# Redesigning a minibinder against an L,D-transpeptidase

The target was an L,D-transpeptidase from Pseudomonadota.

Target sequence: MPGDLHVVPDDFFLYFMLKKGMAIRYGVGVGRKDLYESGVFTVARKAKWPWWRPTNAMIQREPNKYARFRNGLKGGPNNPLGARALYLYDDDGRDTYLRIHGTNAPETIGSAVSNGCARLTNKHVKDLYDRVAIGARVYLYPKLKGP

Starting binder sequence: MSKKYTKVKVPGKEYVAEVPFDGLDRIMQENGVELSKKERRFLYRIREEFAREYVETGDLEKALEKARRKLAKRLGEGLADSIVREIEKVVKEE

In silico complex, binder last:
Amino acid sequence: MPGDLHVVPDDFFLYFMLKKGMAIRYGVGVGRKDLYESGVFTVARKAKWPWWRPTNAMIQREPNKYARFRNGLKGGPNNPLGARALYLYDDDGRDTYLRIHGTNAPETIGSAVSNGCARLTNKHVKDLYDRVAIGARVYLYPKLKGP
Amino acid sequence: MSKKYTKVKVPGKEYVAEVPFDGLDRIMQENGVELSKKERRFLYRIREEFAREYVETGDLEKALEKARRKLAKRLGEGLADSIVREIEKVVKEE
Repeated sequence: MPGDLHVVPDDFFLYFMLKKGMAIRYGVGVGRKDLYESGVFTVARKAKWPWWRPTNAMIQREPNKYARFRNGLKGGPNNPLGARALYLYDDDGRDTYLRIHGTNAPETIGSAVSNGCARLTNKHVKDLYDRVAIGARVYLYPKLKGP
Repeated sequence: MSKKYTKVKVPGKEYVAEVPFDGLDRIMQENGVELSKKERRFLYRIREEFAREYVETGDLEKALEKARRKLAKRLGEGLADSIVREIEKVVKEE
């Protein structure tokens, strides 16, 4: 359906669906297999230069790396979410903590080396952000390959 | 590397895929212009038409010339040439 997003982690691509059998394809980095969740979600929030906060699980796993950010990190060039974020909610209206977002580490695009759902370059996520409506459906496909 | 303009399957359906137009801001700055919202939508429509024609026919030169004519009529020849040159560059980076 036009306006929907399809994330295909095994191919490292995100597709924004257009009318008349067209799509825009973006390169993405995806989370590791054990940190990625497949399913159908909804974009419930959008933010430019988002605040970032590590999850409690991230802090517990790597406190030397993440504990100092327990109260959040303001948006900016060193923020892991980069320039934009799309926030994915489930059908019960709950925040899943899955994000489609920019990055402060563009060299990781096209790989499965980060936490989180899907990363784009800041240039590409800005383009995508302007196209995506609140309420857009997001299909996160099963990750069958790699770490 | 995957082709930038190609057919793709997104579960059980075939689509013509294009890529974001990364060069647009640079082209506008180099030509001293700012495109309105309406003009940007026109540009994106012509890029979609180019992608469909090129992927279906394989005739790059014809698809580019058709796009150039439409762009030039609405946006002027200088800007149209710059846009088409960038499209051609992206195709040839495969």

All structures and binding outcomes described here were computed predictions, not measurements.

## Step 1: Glu18→Ile

The Glu18→Ile variant was predicted to bind more tightly than the starting design and became the template for further changes. In the binder's second strand, either residue made backbone hydrogen bonds with target Ala23 and Arg25 and rested against target Ile24. Since these contacts were unchanged, the gain may have come from placing a nonpolar side chain, rather than a charge, beside Ile24.

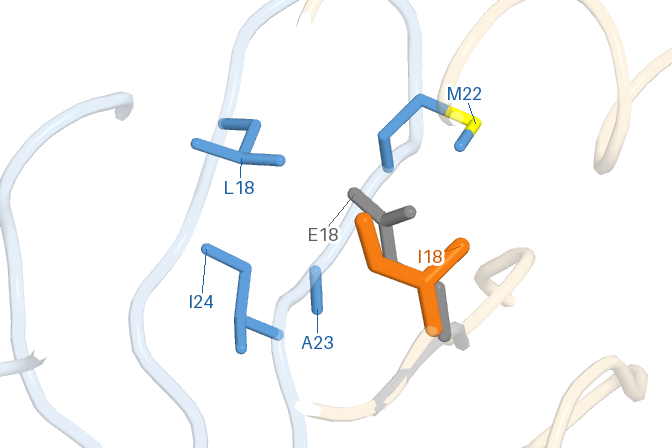
Glu18→Ile, with the old side chain in gray, the new one in orange and target Leu18, Met22, Ala23 and Ile24 in blue. Here and below, any dashes link polar atoms that lie close in one sampled model; the discussion ignores those that don't recur across predictions.

## Step 2: Arg52→Phe

Arg52→Phe was expected to weaken binding. From the binder's second helix, arginine had lain against target Lys20 and Met22 and hydrogen-bonded to the Lys20 backbone. Phenylalanine only grazed Met22, suggesting that a rigid ring could not cover this surface as arginine did. Arg52 stayed.

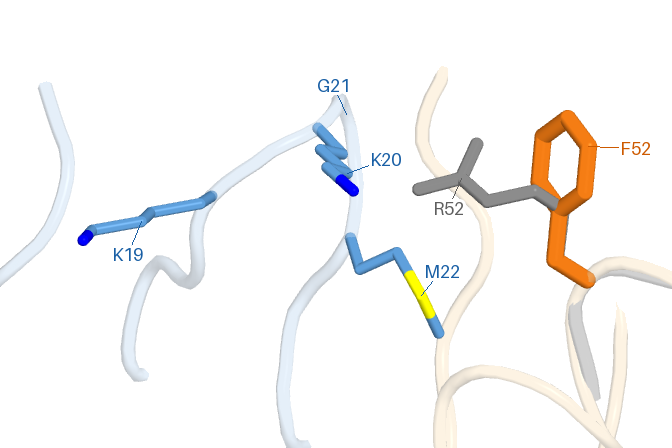
Arg52→Phe beside target Lys20, Gly21 and Met22.

## Step 3: Ser2→Gly

The Ser2→Gly variant was modelled as binding about as tightly as the template. Either residue, in the binder's N-terminal loop, only brushed target Arg25, so the serine hydroxyl apparently contributed little. The change was not kept.

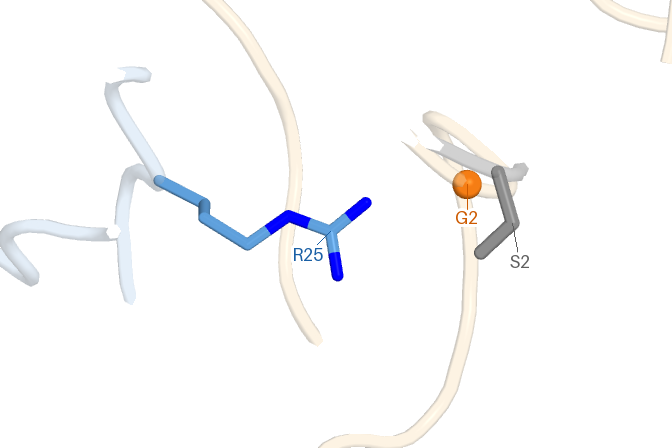
Ser2→Gly near target Arg25.

## Step 4: Val8→His

With Val8→His, predicted affinity fell sharply. Valine in the binder's first strand had nestled against target Tyr15, whereas the variant could not be placed reliably on the target. A larger, polar ring may have fitted this nonpolar contact poorly. Val8 was retained.

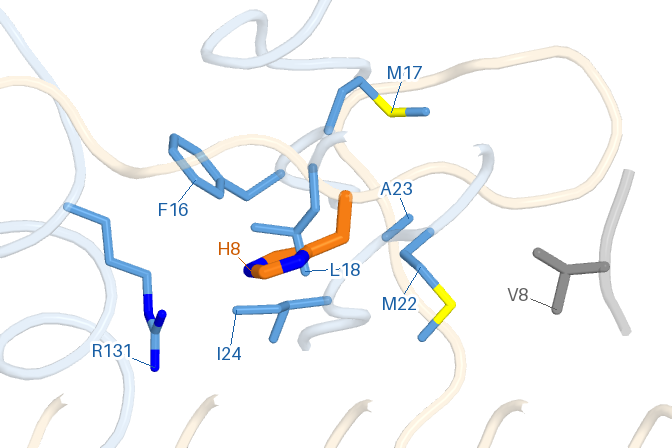
Val8→His laid onto the template's pose, with target residues including Met17, Leu18, Met22 and Ile24.

## Step 5: Glu56→Lys

For Glu56→Lys, the computed result was a gain over the template. Neither residue at this position in the binder's second helix made a lasting contact with the target. One turn away, binder Arg52 lost its hydrogen bond to the backbone of target Lys20 and sat near that lysine's positive charge. These shifts did not explain the gain, but Lys56 was carried forward.

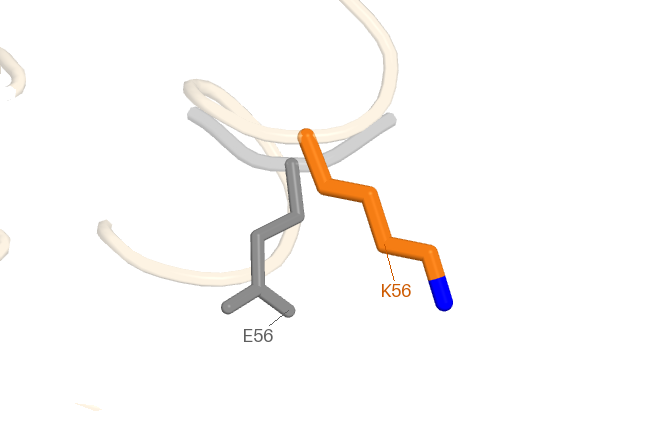
Glu56→Lys, with no target residue close enough to be drawn.

## Step 6: Asp22→Tyr

The Asp22→Tyr variant was expected to bind far less tightly and was discarded. In a binder loop, aspartate had hydrogen-bonded to target His124 and, through its backbone, to target Lys123. Tyrosine leaned against these residues and target Asp127 without the hydrogen bonds.

Binder Pro20 also traded target His124 for Asp127, binder Val8 reached target Arg25, and binder Glu48 lost touch with target Leu18. This wider rearrangement may have mattered more than the lost bonds.

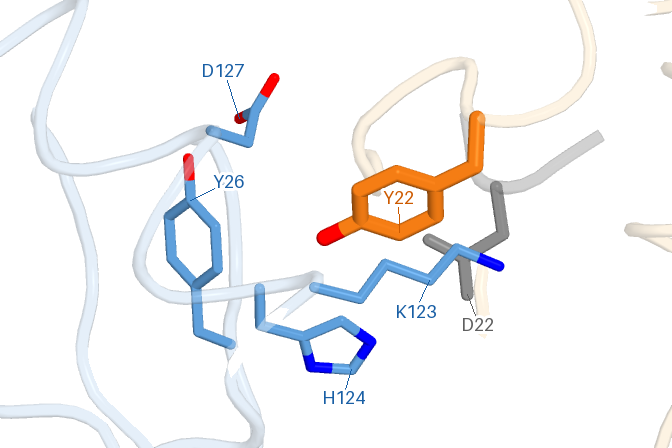
Asp22→Tyr among target Tyr26, Lys123, His124 and Asp127.

## Step 7: Arg52→Thr

The Arg52→Thr variant was modelled as a much weaker binder than the template. Arginine had reached from the binder's helix to target Met22, despite the like charge of target Lys20 nearby. Threonine gave no dependable binding arrangement, perhaps because it was too short to span that gap. Arg52 remained.

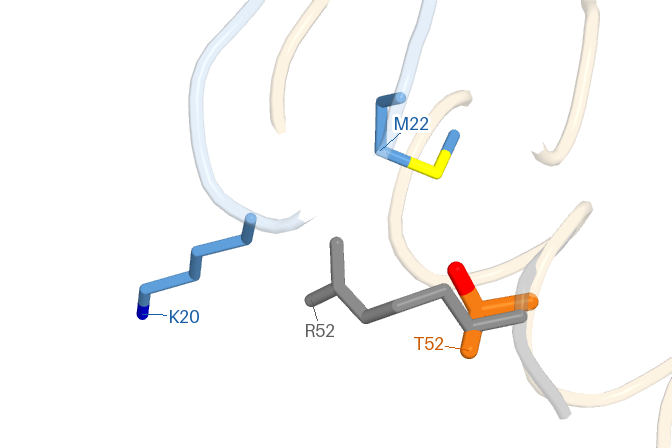
Arg52→Thr with target Lys20 and Met22.

## Step 8: Glu48→Ser

Glu48→Ser cost predicted affinity and was set aside. Glutamate in the binder's second helix had touched target Leu18 and Met22, while serine reached only Met22. A new contact between binder Tyr44 and target Ile24 did not make up the loss. Glutamate's methylene groups probably supplied useful cover for this hydrophobic patch.

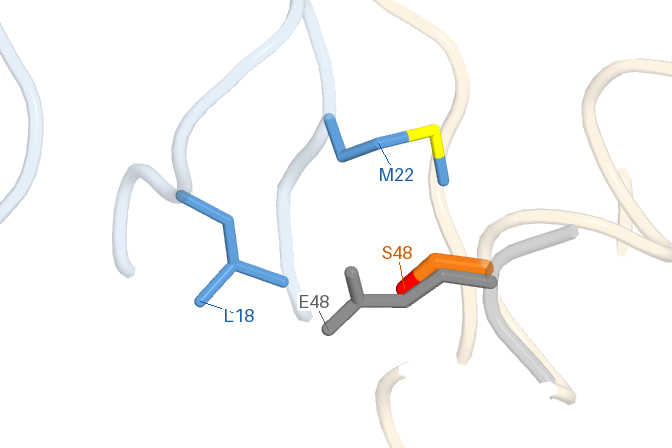
Glu48→Ser facing target Leu18 and Met22.

## Step 9: Tyr5→Phe

The prediction for Tyr5→Phe was an improvement in binding, and the variant became the template. The change removed a hydroxyl from a binder loop residue that had no persistent target contact before or after. Binder Ile18 gained a contact with target Met22, so the effect may have been indirect, though its cause was unclear.

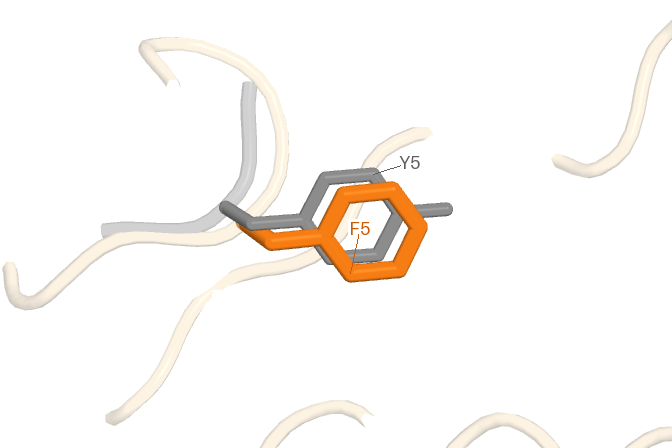
Tyr5→Phe, with no target residue within drawing range.

## Step 10: Tyr15→Asn

The Tyr15→Asn variant was expected to bind much more weakly. Tyrosine in the binder's second strand had lain across target Met17, Gly21 and Met22, and with asparagine no trustworthy complex emerged. A polar amide with little preference for β-structure may have suited neither this surface nor the strand. Tyr15 was kept.

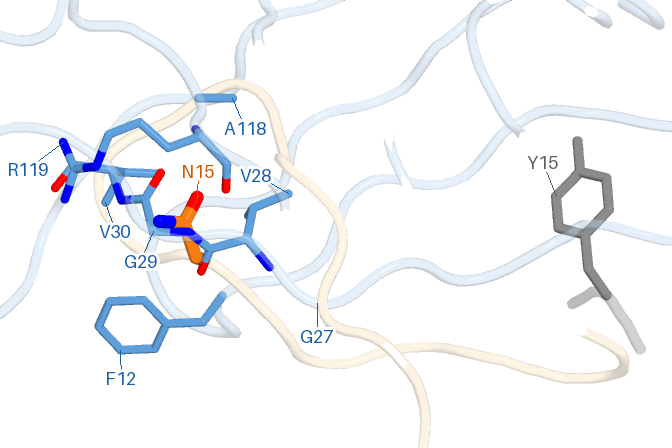
Tyr15→Asn laid onto the template's pose, with target residues including Phe12, Val28, Val30 and Arg119.

## Step 11: Arg52→Lys

The Arg52→Lys variant bound far less tightly than the template in the prediction and was rejected. Lysine preserved the positive charge and the contacts with target Lys20 and Met22, and even hydrogen-bonded to the Lys20 backbone. Elsewhere, binder Ile18 lost its contact with target Met22.

So small a difference hardly explained so large a loss. Taken with phenylalanine and threonine, it suggested a need for arginine's particular shape, beyond charge alone.

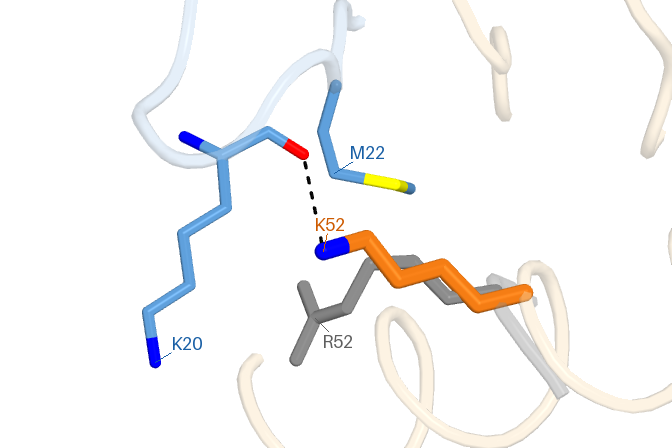
Arg52→Lys next to target Lys20 and Met22.

## Step 12: Pro20→Phe

Pro20→Phe brought a large drop in computed affinity. Proline, in the loop after the binder's second strand, had fitted against target Ile24, Tyr26 and His124. The variant's placement was uncertain, possibly because phenylalanine crowded this site or freed a backbone that proline had restrained. Pro20 stayed.

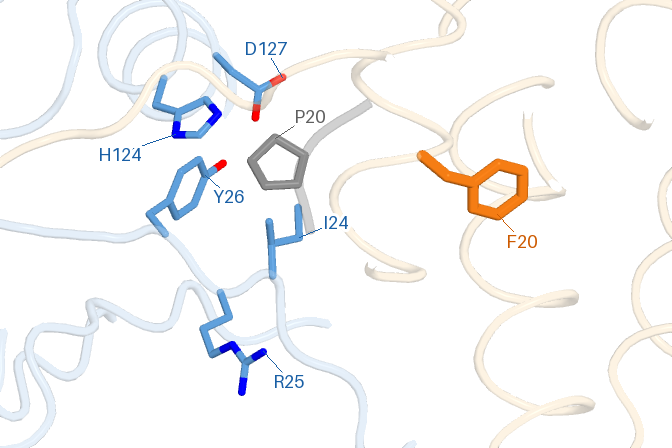
Pro20→Phe laid onto the template's pose, near target Ile24, Tyr26, His124 and Asp127.

## Step 13: Pro11→Gly

For Pro11→Gly, the modelled outcome was stronger binding, and the change was adopted. Proline in the loop between the binder's strands had pressed against target Tyr141, which glycine scarcely reached. However, binder Val10 gained a contact with target Met17. A more flexible loop may have let the neighbouring strand settle closer.

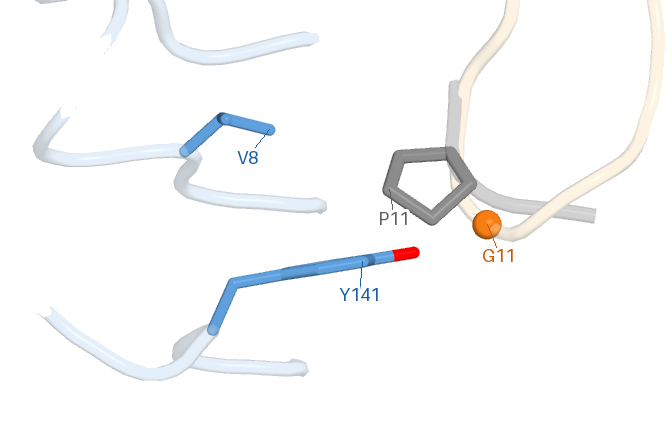
Pro11→Gly near target Val8 and Tyr141.

## Step 14: Tyr15→Ala

The Tyr15→Ala variant was expected to bind about as well as the template and was not adopted. Binder Tyr15 had covered target Met17 and Gly21, whereas alanine only skimmed these and target Ala23. A new backbone hydrogen bond from binder Gly11 to target Tyr141 may have compensated.

The ring thus appeared dispensable in this template. The earlier loss with asparagine could have reflected its polarity or the presence of binder Pro11 at the time.

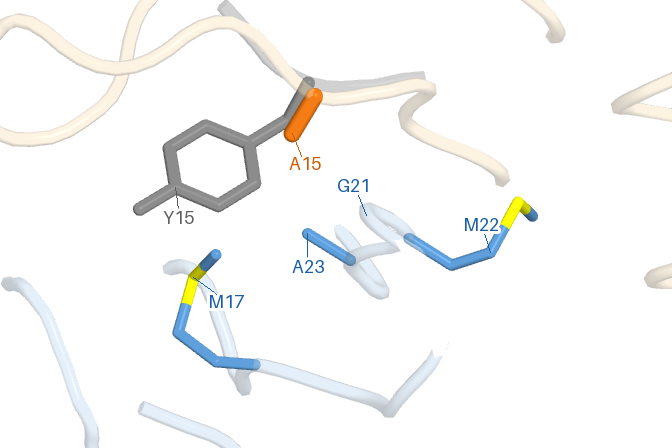
Tyr15→Ala over target Met17, Gly21, Met22 and Ala23.

## Step 15: Asp22→Tyr

On the template now carrying Phe5 and Gly11, Asp22→Tyr gave roughly unchanged predicted binding. Tyrosine again lay against target Lys123 and His124 without aspartate's hydrogen bonds, and binder Pro20 again shifted from target His124 to Asp127. This time binder Glu48 did not lose target Leu18. The cost of the change evidently depended on the rest of the binder, and the hydrogen bonds seemed not to be essential. Asp22 was retained.

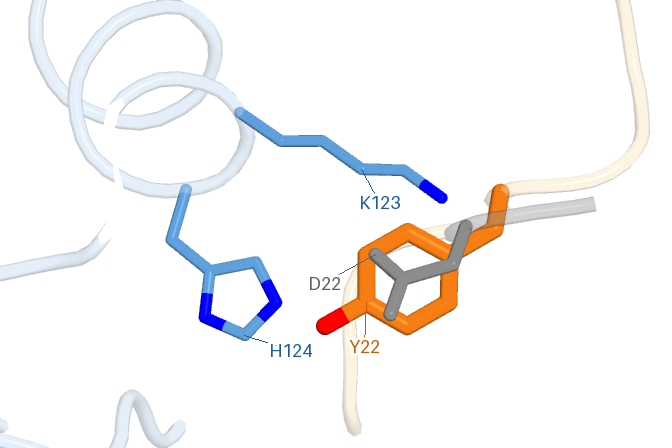
Asp22→Tyr against target Lys123 and His124.

## Step 16: Ile18→Met

With Ile18→Met, computed affinity was neither gained nor lost. The binder's strand kept its backbone hydrogen bonds to target Ala23 and Arg25, while the side chain exchanged target Ile24 for Met22, and binder Arg52 no longer rested on target Lys20. Either nonpolar residue seemed adequate here, and Ile18 remained.

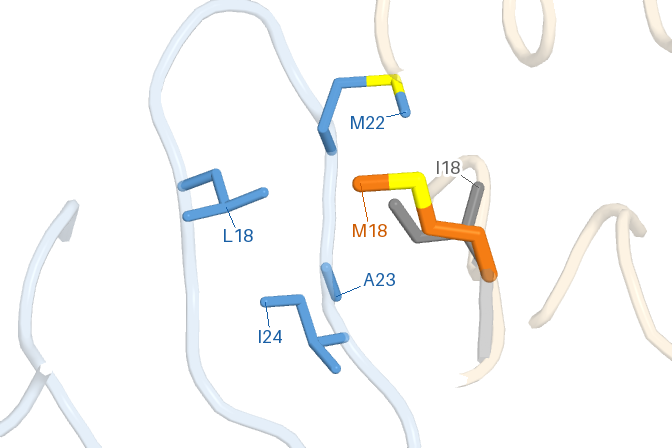
Ile18→Met beside target Leu18, Met22, Ala23 and Ile24.

## Step 17: Lys3→Met

For Lys3→Met, the prediction was parity with the template. This binder loop residue hydrogen-bonded to target Arg25 through its backbone both before and after, which probably explained why the side chain mattered little. The change was not carried forward.

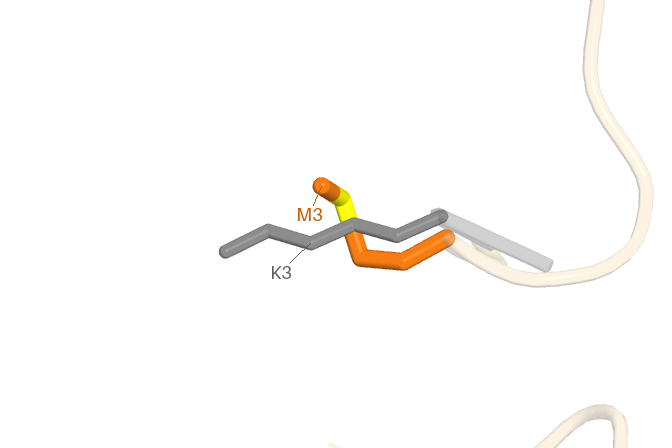
Lys3→Met, with no target residue near enough to be shown.

## The final design

The best design carried Tyr5→Phe, Pro11→Gly, Glu18→Ile and Glu56→Lys. It was predicted to bind far better than the starting design, with a confidently modelled interface.

Final binder sequence: MSKKFTKVKVGGKEYVAIVPFDGLDRIMQENGVELSKKERRFLYRIREEFAREYVKTGDLEKALEKARRKLAKRLGEGLADSIVREIEKVVKEE

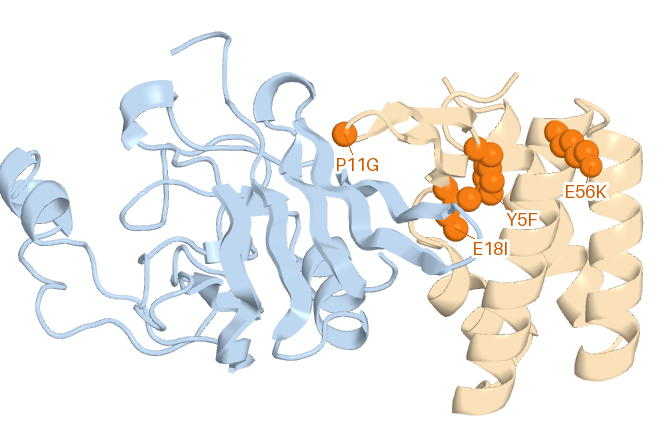
The final complex, with the target in pale blue, the binder in pale orange and side chains that differ from the start as orange spheres.

## What the predictions favored for this target

The predictions favored a binder strand paired with the target's backbone from Gly21 to Arg25, through binder Val16 and Ile18. Position 18 did well with a nonpolar side chain, isoleucine or methionine. Alongside, binder Val8 and Val10 supplied compact hydrophobic contacts to target Tyr15, with Val10 also meeting target His6 and Met17. Binder position 15 accepted tyrosine or, in the final template, alanine.

Beyond the strand, the models preferred binder Pro20 against target Ile24, Tyr26 and His124. Aspartate was the safer residue at binder position 22, facing target Lys123 and His124, since tyrosine was tolerated in only one template. In the helix, long side chains were favored: binder Glu48 over target Leu18 and Met22, and specifically arginine at position 52, against target Lys20 and Met22.

Binder Phe5, Gly11 and Lys56 improved predicted binding with little or no direct contact, so positions outside the interface also deserved attention. The changes to avoid in the binder were histidine at 8, asparagine at 15, phenylalanine at 20, serine at 48, and phenylalanine, threonine or even lysine at 52.